A histidine stood out at the binding site, a polar ring set among helical leucines and isoleucines. It belonged to the target, a protein or protein domain encoded on chromosome G of Candida glabrata strain CBS138. All structures and binding outcomes described here were computed, not measured.

Target sequence: MDVDEQKQYKVQLLLHVNSLLLARALRLSQQQDQLQHQPQYLKRIHANLQCISQLNQGLPNAKPMIMDPPPQQDSPQQDILAKLYLLMARVFEIW

Starting design, an 84-residue minibinder: RRRRRRRREEREEREEEEELRERRLRLLLRRIIRIERNLSRFYRSSKDPKKKKKYKRFFEWIPQARDLIRSLIEDFREAARRRQ

Backbone model:
Amino acid sequence: MDVDEQKQYKVQLLLHVNSLLLARALRLSQQQDQLQHQPQYLKRIHANLQCISQLNQGLPNAKPMIMDPPPQQDSPQQDILAKLYLLMARVFEIW
Amino acid sequence: RRRRRRRREEREEREEEEELRERRLRLLLRRIIRIERNLSRFYRSSKDPKKKKKYKRFFEWIPQARDLIRSLIEDFREAARRRQ
């Protein structure tokens, strides 16, 4: 996989992570007693978007500023975001 | 002749990837606008100053994310035009 393909893969991965982060943030935004969780999701969404911008500008070694998933809700077996953050850490370390 | 077919297939694949990327960015934009609307409703309906201060912190992130998504859509469109 060449450098441009690696960059495109990183961009699509970050967009996929953001889609899941935003789906959770949207669901939680409908309930007033869940609003304390919003900053955790919004700051990660923003960090991923900044990384996409850096990748598009051609900056070397661009990576998200936050590489930890948001706190788990209930079941670790069903936490796809935790698995995606492990993949994200590997992809951005190796490439 | 085979070289022309392969080149056309590569261009079509690239165009499909670019379309998917923009579609994903536009979905993110719609979702963040919906979140902003929901938070604004809670902000306007609250009379508690402590809650209003907490809600204001959410509005600091939302405009930055929204503006960045819009900028990325335009940047990727401009990059695609330069490849023509």

That histidine, His46, faced the binder's second helix, while the first helix ran along the target from Val11 to Leu35. Every substitution was made in the binder, and each variant was built on and compared with the best design so far.

## Variant 1

Glutamine went in place of Arg31, alanine in place of Leu68 and lysine in place of Leu72. The arginine had hydrogen-bonded to target Ser19, and the leucines had covered target Leu49, Gln50, Ile52 and Ser53. Predicted binding was far weaker, and no reliable complex emerged. Losing two neighbouring hydrophobic side chains was a plausible cause.

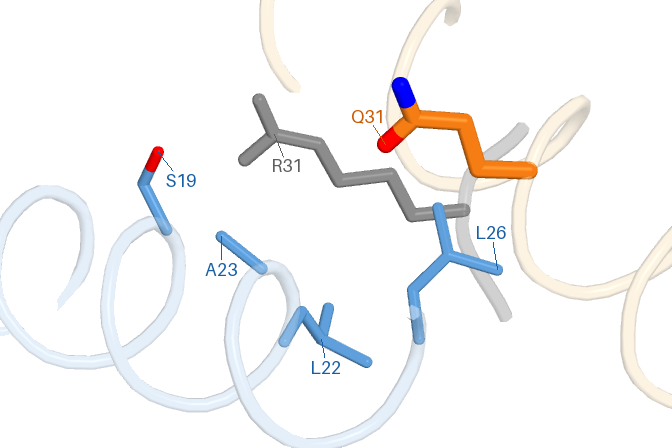
Glutamine in place of Arg31 near target Ser19 and Leu22, overlaid on the earlier pose, with the old side chain gray, the new one orange and target residues blue. Throughout, dashed lines are the polar contacts of just the one model drawn; the discussion ignores those that don't recur across predictions.

## Variant 2

This variant had leucine in place of Asn38, which had hydrogen-bonded to target Ser29, and arginine in place of Leu68, which had lain against target Leu49. It was expected to be a much weaker binder. Its placement was uncertain, but both substitutions reversed the polarity of a contact residue.

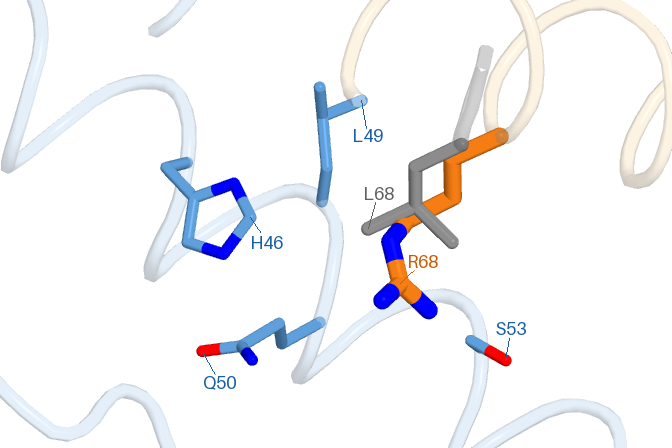
Arginine in place of Leu68, with target Leu49 and Gln50.

## Variant 3

Asparagine was put in place of Arg21, a neighbour of target Val11, and lysine in place of Phe42, which had rested on target Gln30, Gln31, Gln32 and Leu35. The predicted effect was strongly negative. No dependable pose resulted, perhaps because lysine lacked the ring's broad surface.

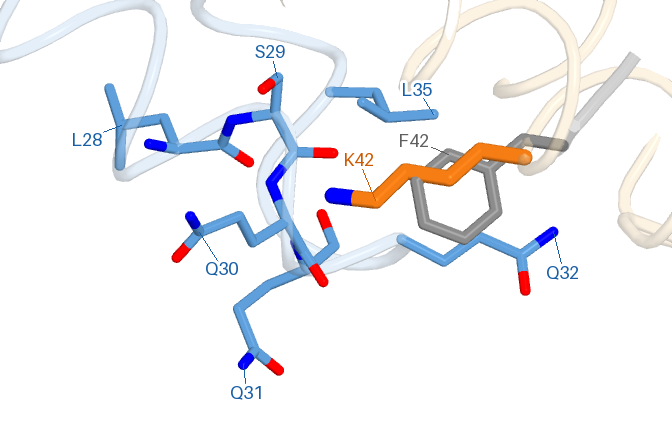
Lysine in place of Phe42 near target Gln32 and Leu35, overlaid on the earlier pose.

## Variant 4

Glutamine in place of Leu68 came with isoleucine in place of Phe76, whose ring had met target Ile52 and Asn56. The pair was expected to reduce affinity. Binder Gln68 kept target Leu49 but not Gln50, Ile76 found no steady partner, and binder Leu72 lost target Ser53. Thinner packing along the second helix probably accounted for the decline.

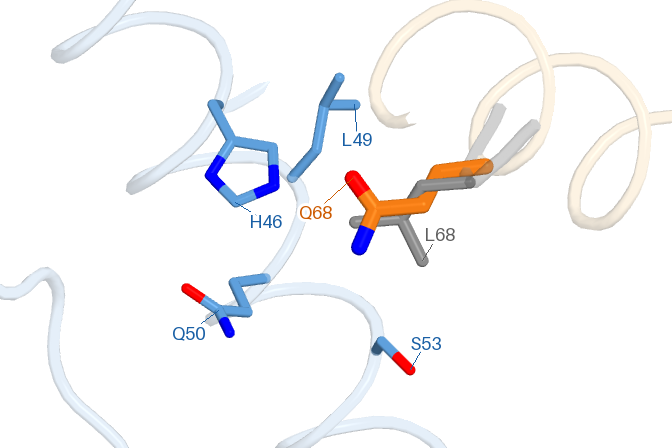
Glutamine in place of Leu68, with target Leu49 and Gln50.

## Variant 5

Here phenylalanine stood in place of Arg21, beside target Val11, and glutamine in place of Leu72, over target Ile52 and Ser53. Predicted binding was far weaker. The complex could not be modelled with confidence, though a polar amide plausibly suited the isoleucine poorly.

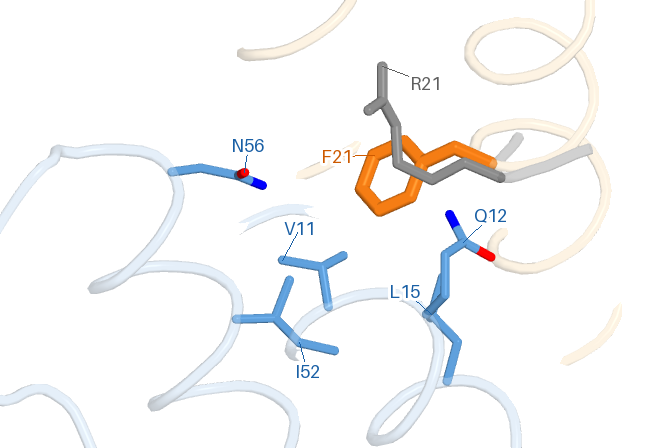
Phenylalanine in place of Arg21, with target Val11, Gln12 and Leu15.

## Variant 6

Lysine went in place of Glu17, which had grazed target Gln8 and Gln12, and glutamine in place of Leu28, which had touched target Asn18, Ser19 and Leu22. The variant was expected to be a stronger binder and became the best design so far.

Binder Gln28 still lay against target Asn18 and Leu22 and added a hydrogen bond to the backbone of target Leu15, while binder Arg31 gave up one bond to target Ser19. An amide probably suited this partly polar patch. Lys17 made no lasting contact, although its charge may have contributed.

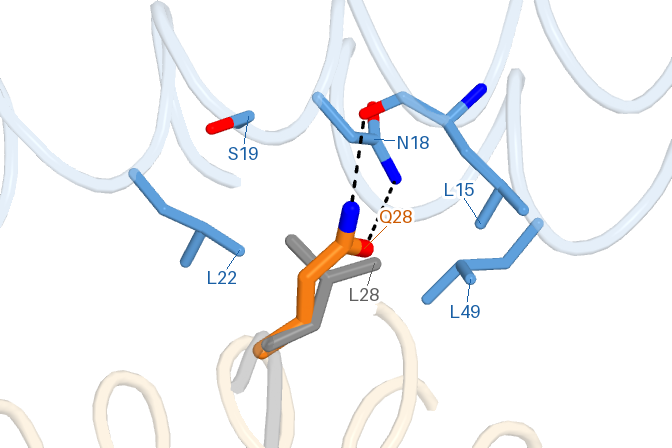
Glutamine in place of Leu28, with target Leu15, Asn18, Ser19 and Leu22.

## Variant 7

The substitutions were aspartate in place of Asn38, the partner of target Ser29, with methionine in place of Leu72 and tyrosine in place of Phe76, both neighbours of target Ile52. They were predicted to diminish binding sharply. Asp38 and Tyr76 had no steady contacts, and Met72 held only target Ile52. The interface seemingly loosened in two separate regions.

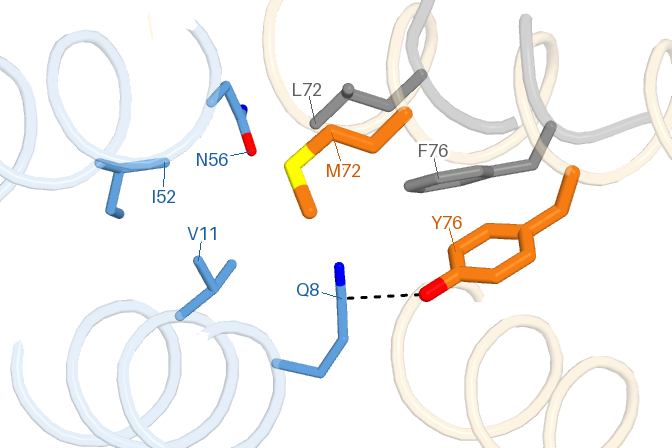
Methionine in place of Leu72 and tyrosine in place of Phe76 near target Ile52 and Asn56, with the old binder overlaid on the new pose.

## Variant 8

Tyrosine was tried in place of Phe58, which had touched target Leu35, Gln36 and Pro39, and asparagine in place of Gln64, which had hydrogen-bonded to target His46. Predicted binding was essentially unchanged, and neither was kept. Tyr58 preserved the ring's contacts and Asn64 merely leaned on the histidine, suggesting that this hydrogen bond was dispensable.

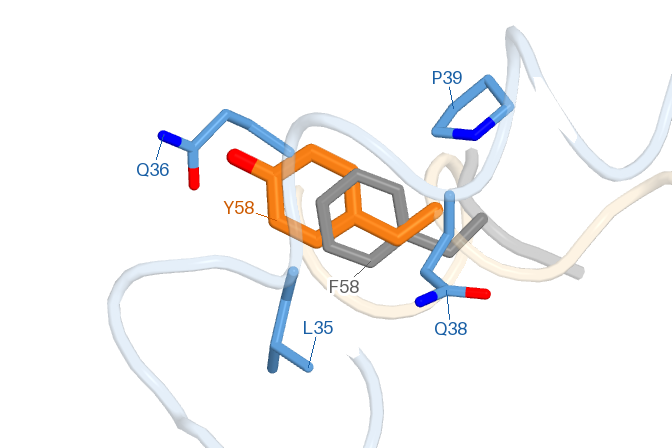
Tyrosine in place of Phe58, with target Leu35, Gln36 and Pro39.

## Variant 9

This variant carried threonine in place of Arg31, leucine in place of Phe58 and asparagine in place of Phe76. The old residues had met target Ser19 and Leu22, Leu35 through Pro39, and Ile52 and Asn56, respectively. The predicted effect was neutral, so the set was not adopted. Thr31 lay against target Leu22 and Leu26, Leu58 shifted toward target Leu42, and Asn76 lost contact. Gains and losses may have cancelled.

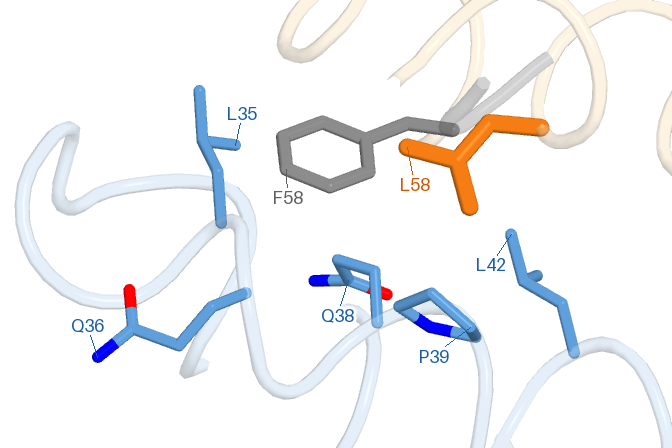
Leucine in place of Phe58, with target Gln38, Pro39 and Leu42.

## Variant 10

Glutamate in place of Phe42, which had spanned target Gln30 to Leu35, was paired with glutamine in place of Leu68, the neighbour of target Leu49 and Gln50. The result was expected to be a weaker binder. Gln68 kept both partners, but Glu42 retained only target Leu35, and binder Tyr55 lost its bond to target Gln32. A new salt bridge from binder Lys51 to target Asp33 apparently could not offset the lost nonpolar surface.

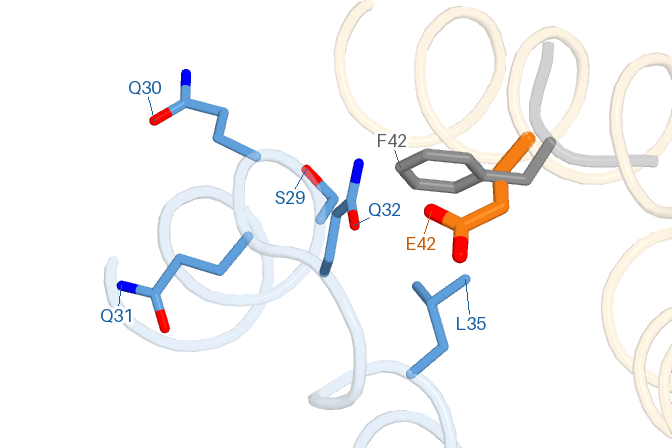
Glutamate in place of Phe42, with target Gln32 and Leu35.

## Variant 11

Valine went in place of Leu68, histidine in place of Leu72 and tryptophan in place of Phe76, a row that had covered the target from Leu49 to Asn56. The combination was expected to reduce affinity greatly. Val68 reached only target Leu49, and Trp76 scarcely brushed the target. His72 hydrogen-bonded to target Asn56 and the Ser53 backbone, but such bonds seemed a poor exchange for close hydrophobic packing.

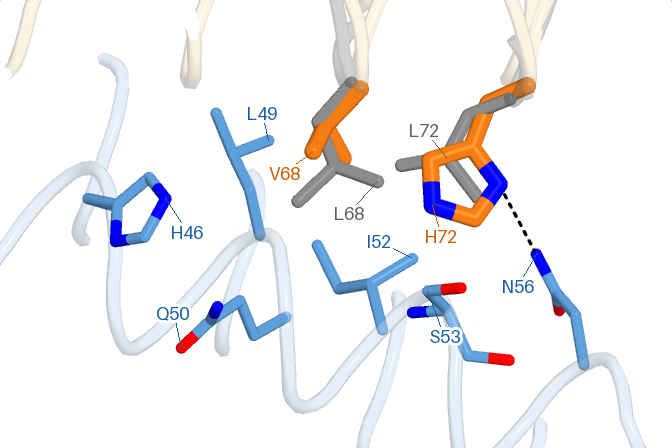
Histidine in place of Leu72 and valine in place of Leu68, with target Leu49, Ile52, Ser53 and Asn56.

## Variant 12

Asparagine in place of Gln28 and leucine in place of Gln64 altered the hydrogen-bond partners of target Leu15 and His46. Predicted binding was much weaker, with no trustworthy pose. The shorter amide may have fallen short of the target backbone, though leucine beside the histidine could also have been responsible.

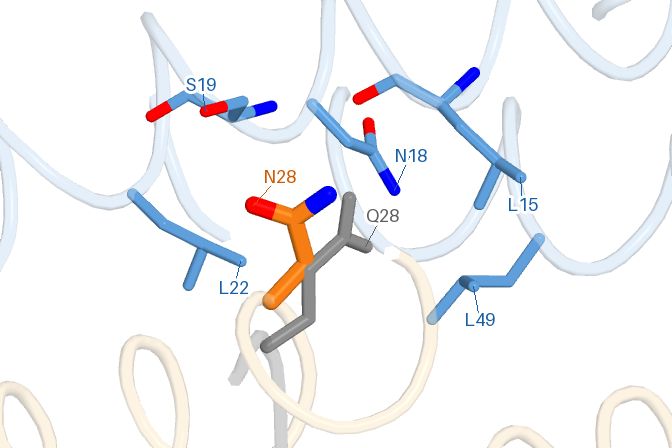
Asparagine in place of Gln28 near target Leu15 and Asn18, overlaid on the earlier pose.

## Variant 13

Leucine was put in place of Arg24, lysine in place of Arg31 and glutamate in place of Leu72. The arginines had hydrogen-bonded to target Gln12 and Ser19, and Leu72 had covered target Ile52 and Ser53. The predicted effect was strongly negative. Both arginine bonds vanished, and although Glu72 bonded to target Asn56, its charge beside target Ile52 was probably costly.

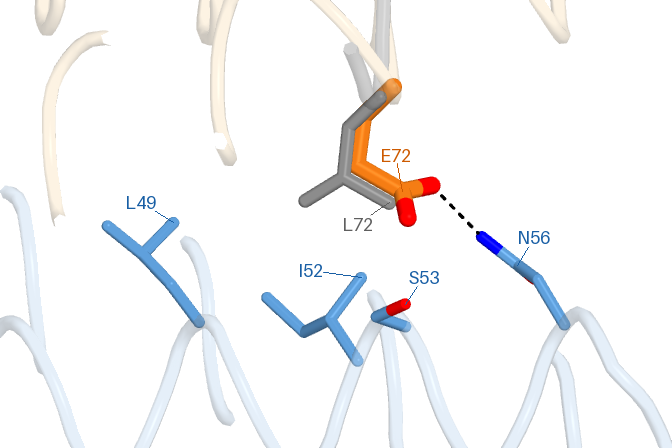
Glutamate in place of Leu72, with target Ile52, Ser53 and Asn56.

## Variant 14

Lysine in place of Arg31, by target Ser19, joined tyrosine in place of Trp61 and glutamate in place of Ile69. The tryptophan had spanned target Leu42, Lys43 and His46, and the isoleucine had touched target Leu49. The trio was predicted to diminish binding severely. No convincing pose emerged, possibly because a smaller ring and a new charge disrupted the hydrophobic centre.

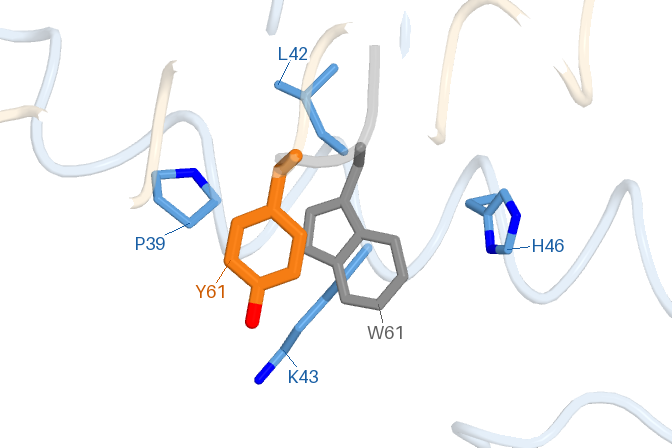
Tyrosine in place of Trp61 near target Leu42, Lys43 and His46, overlaid on the earlier pose.

## Variant 15

Valine in place of Trp61 and alanine in place of Leu68 shrank side chains that had covered the target from Leu42 to Gln50. This was expected to be a far weaker binder. Val61 touched target Ile45 and His46, Ala68 lost contact, and the binder shifted, breaking the bond from its Arg24 to target Gln12. The missing bulk had probably helped hold the helices in register.

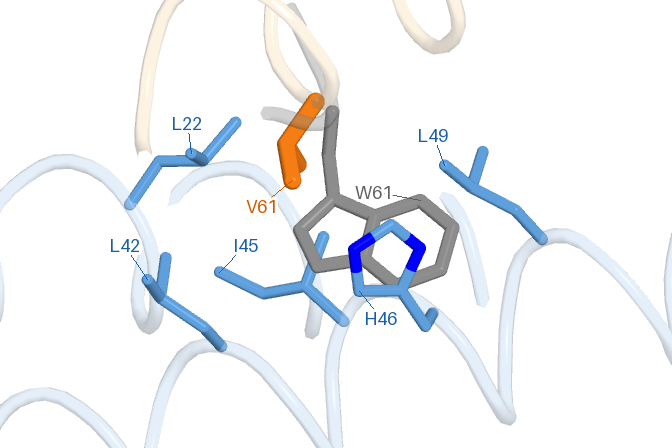
Valine in place of Trp61 near target Ile45 and His46, with the old binder overlaid on the new pose.

## Variant 16

Threonine went in place of Arg31, valine in place of Ala65 and glutamine in place of Asp75. The arginine had met target Ser19 and Leu22, the alanine had skimmed target His46 and Leu49, and the aspartate had hardly reached target Asn56. The substitutions were expected to enhance affinity, and all were carried forward.

Thr31 lay against target Leu22 and Leu26, Val65 settled onto target Ile45 and His46, and Gln75 hydrogen-bonded to target Ser53 and Asn56. Binder Gln28 also gained a bond to target Ser19. Turning marginal contacts into real ones probably helped, but no single substitution could be credited.

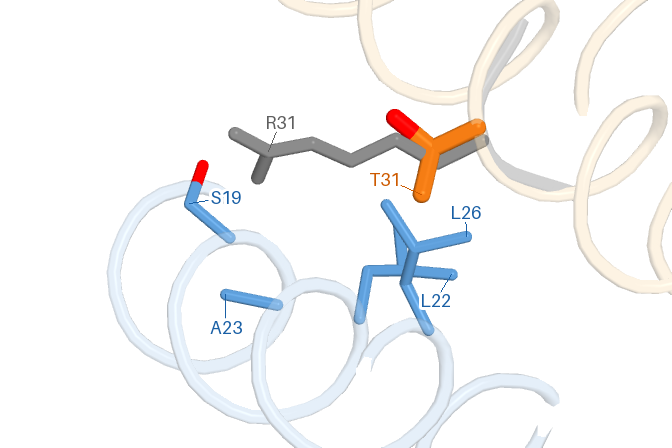
Threonine in place of Arg31, with target Ser19, Leu22 and Leu26.

## Variant 17

Serine stood in place of Lys17, glutamine in place of Ile35 and tyrosine in place of Asn38. The lysine had lacked a partner, the isoleucine had touched target Ala25, Leu26 and Ser29, and the asparagine had bonded to that serine. Predicted binding was weaker. Gln35 bonded to the backbone of target Leu22 and Tyr38 met target Leu26 and Gln30, but both left target Ser29, a likely source of the loss.

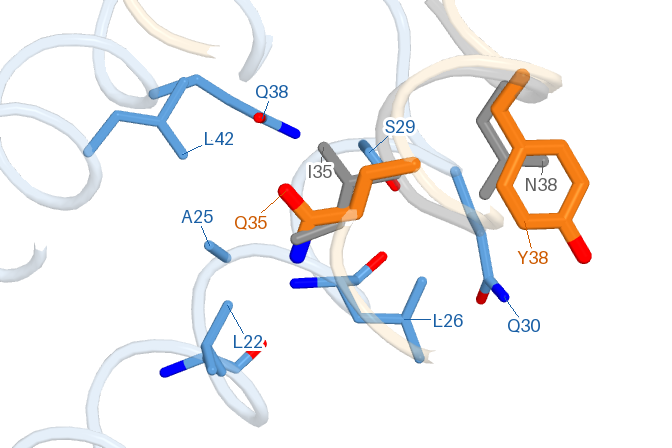
Glutamine in place of Ile35 and tyrosine in place of Asn38, with target Leu22, Leu26, Ser29 and Gln30.

## Variant 18

Lysine in place of Glu10 and tyrosine in place of Glu18 changed residues without steady contacts, while histidine in place of Phe42 changed the ring spanning target Gln30 to Leu35. The predicted effect was negligible, and none was retained. His42 kept target Gln32 and Leu35 and bonded to the backbone of target Ser29, so a polar ring appeared tolerable.

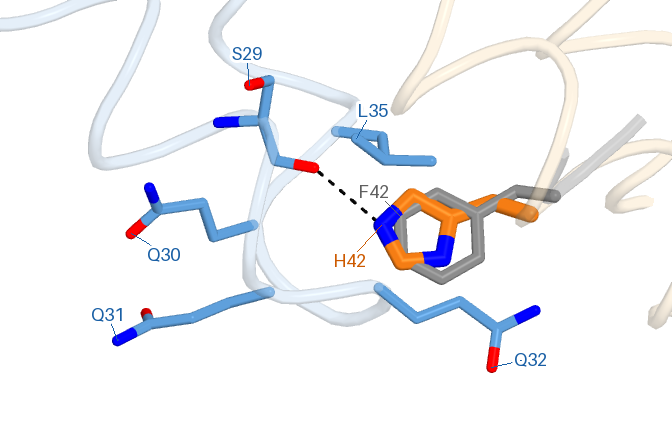
Histidine in place of Phe42, with target Ser29, Gln32 and Leu35.

## Variant 19

Methionine was tried in place of Phe42, by target Gln30 to Leu35, and tyrosine in place of Leu72, over target Leu49, Ile52 and Ser53. The pair was expected to reduce affinity markedly. Both kept the old partners, and Tyr72 added backbone hydrogen bonds. A few contacts lapsed elsewhere and others formed, leaving so large a decline unexplained.

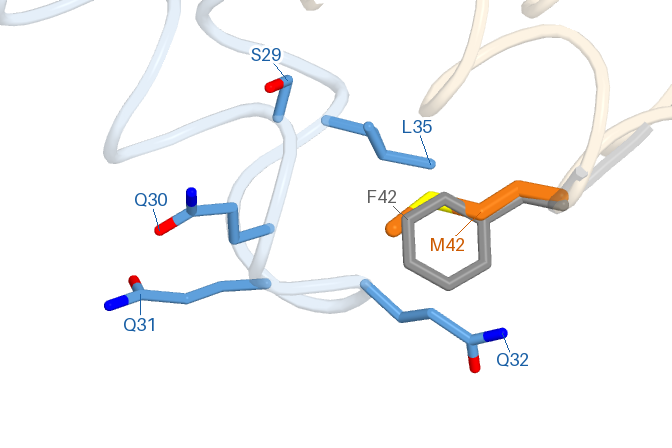
Methionine in place of Phe42, with target Gln30, Gln31, Gln32 and Leu35.

## What the predictions favored

Variant 16 was the best design overall, with a confidently modelled interface and far stronger predicted binding than the start. Its new residues were Lys17, Gln28, Thr31, Val65 and Gln75.

Final design: RRRRRRRREEREEREEKEELRERRLRLQLRTIIRIERNLSRFYRSSKDPKKKKKYKRFFEWIPQVRDLIRSLIEQFREAARRRQ

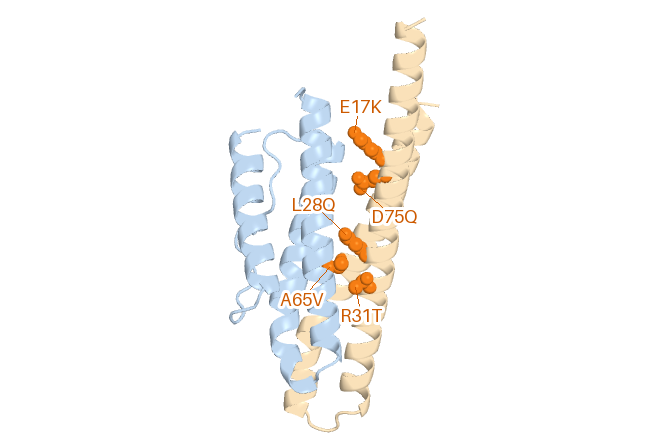
The final complex, with the target pale blue, the binder pale orange and side chains that differ from the start as orange spheres.

On the binder's second helix, the predictions favored tryptophan at 61 against target Leu42 and His46, valine at 65, and aliphatic residues at 68, 69 and 72 around target Leu49 and Ile52. Every variant that replaced Trp61, Leu68 or Leu72 had weaker predicted binding, though always alongside other substitutions. Positions 58, 64 and 76 seemed more forgiving.

On the first helix, they favored isoleucine at 35 by target Leu26, compact threonine at 31 and a ring at 42 over target Leu35. Polar side chains did best facing polar groups: binder Arg24 at target Gln12, Gln28 at the Leu15 backbone and Ser19, Asn38 at Ser29 and, on the second helix, Gln75 at Ser53 and Asn56. The changes to avoid were charges at 42, 68, 69 or 72, loss of bulk at 61 or 68, and hydrogen bonds gained at the expense of hydrophobic fit at 35 or 72.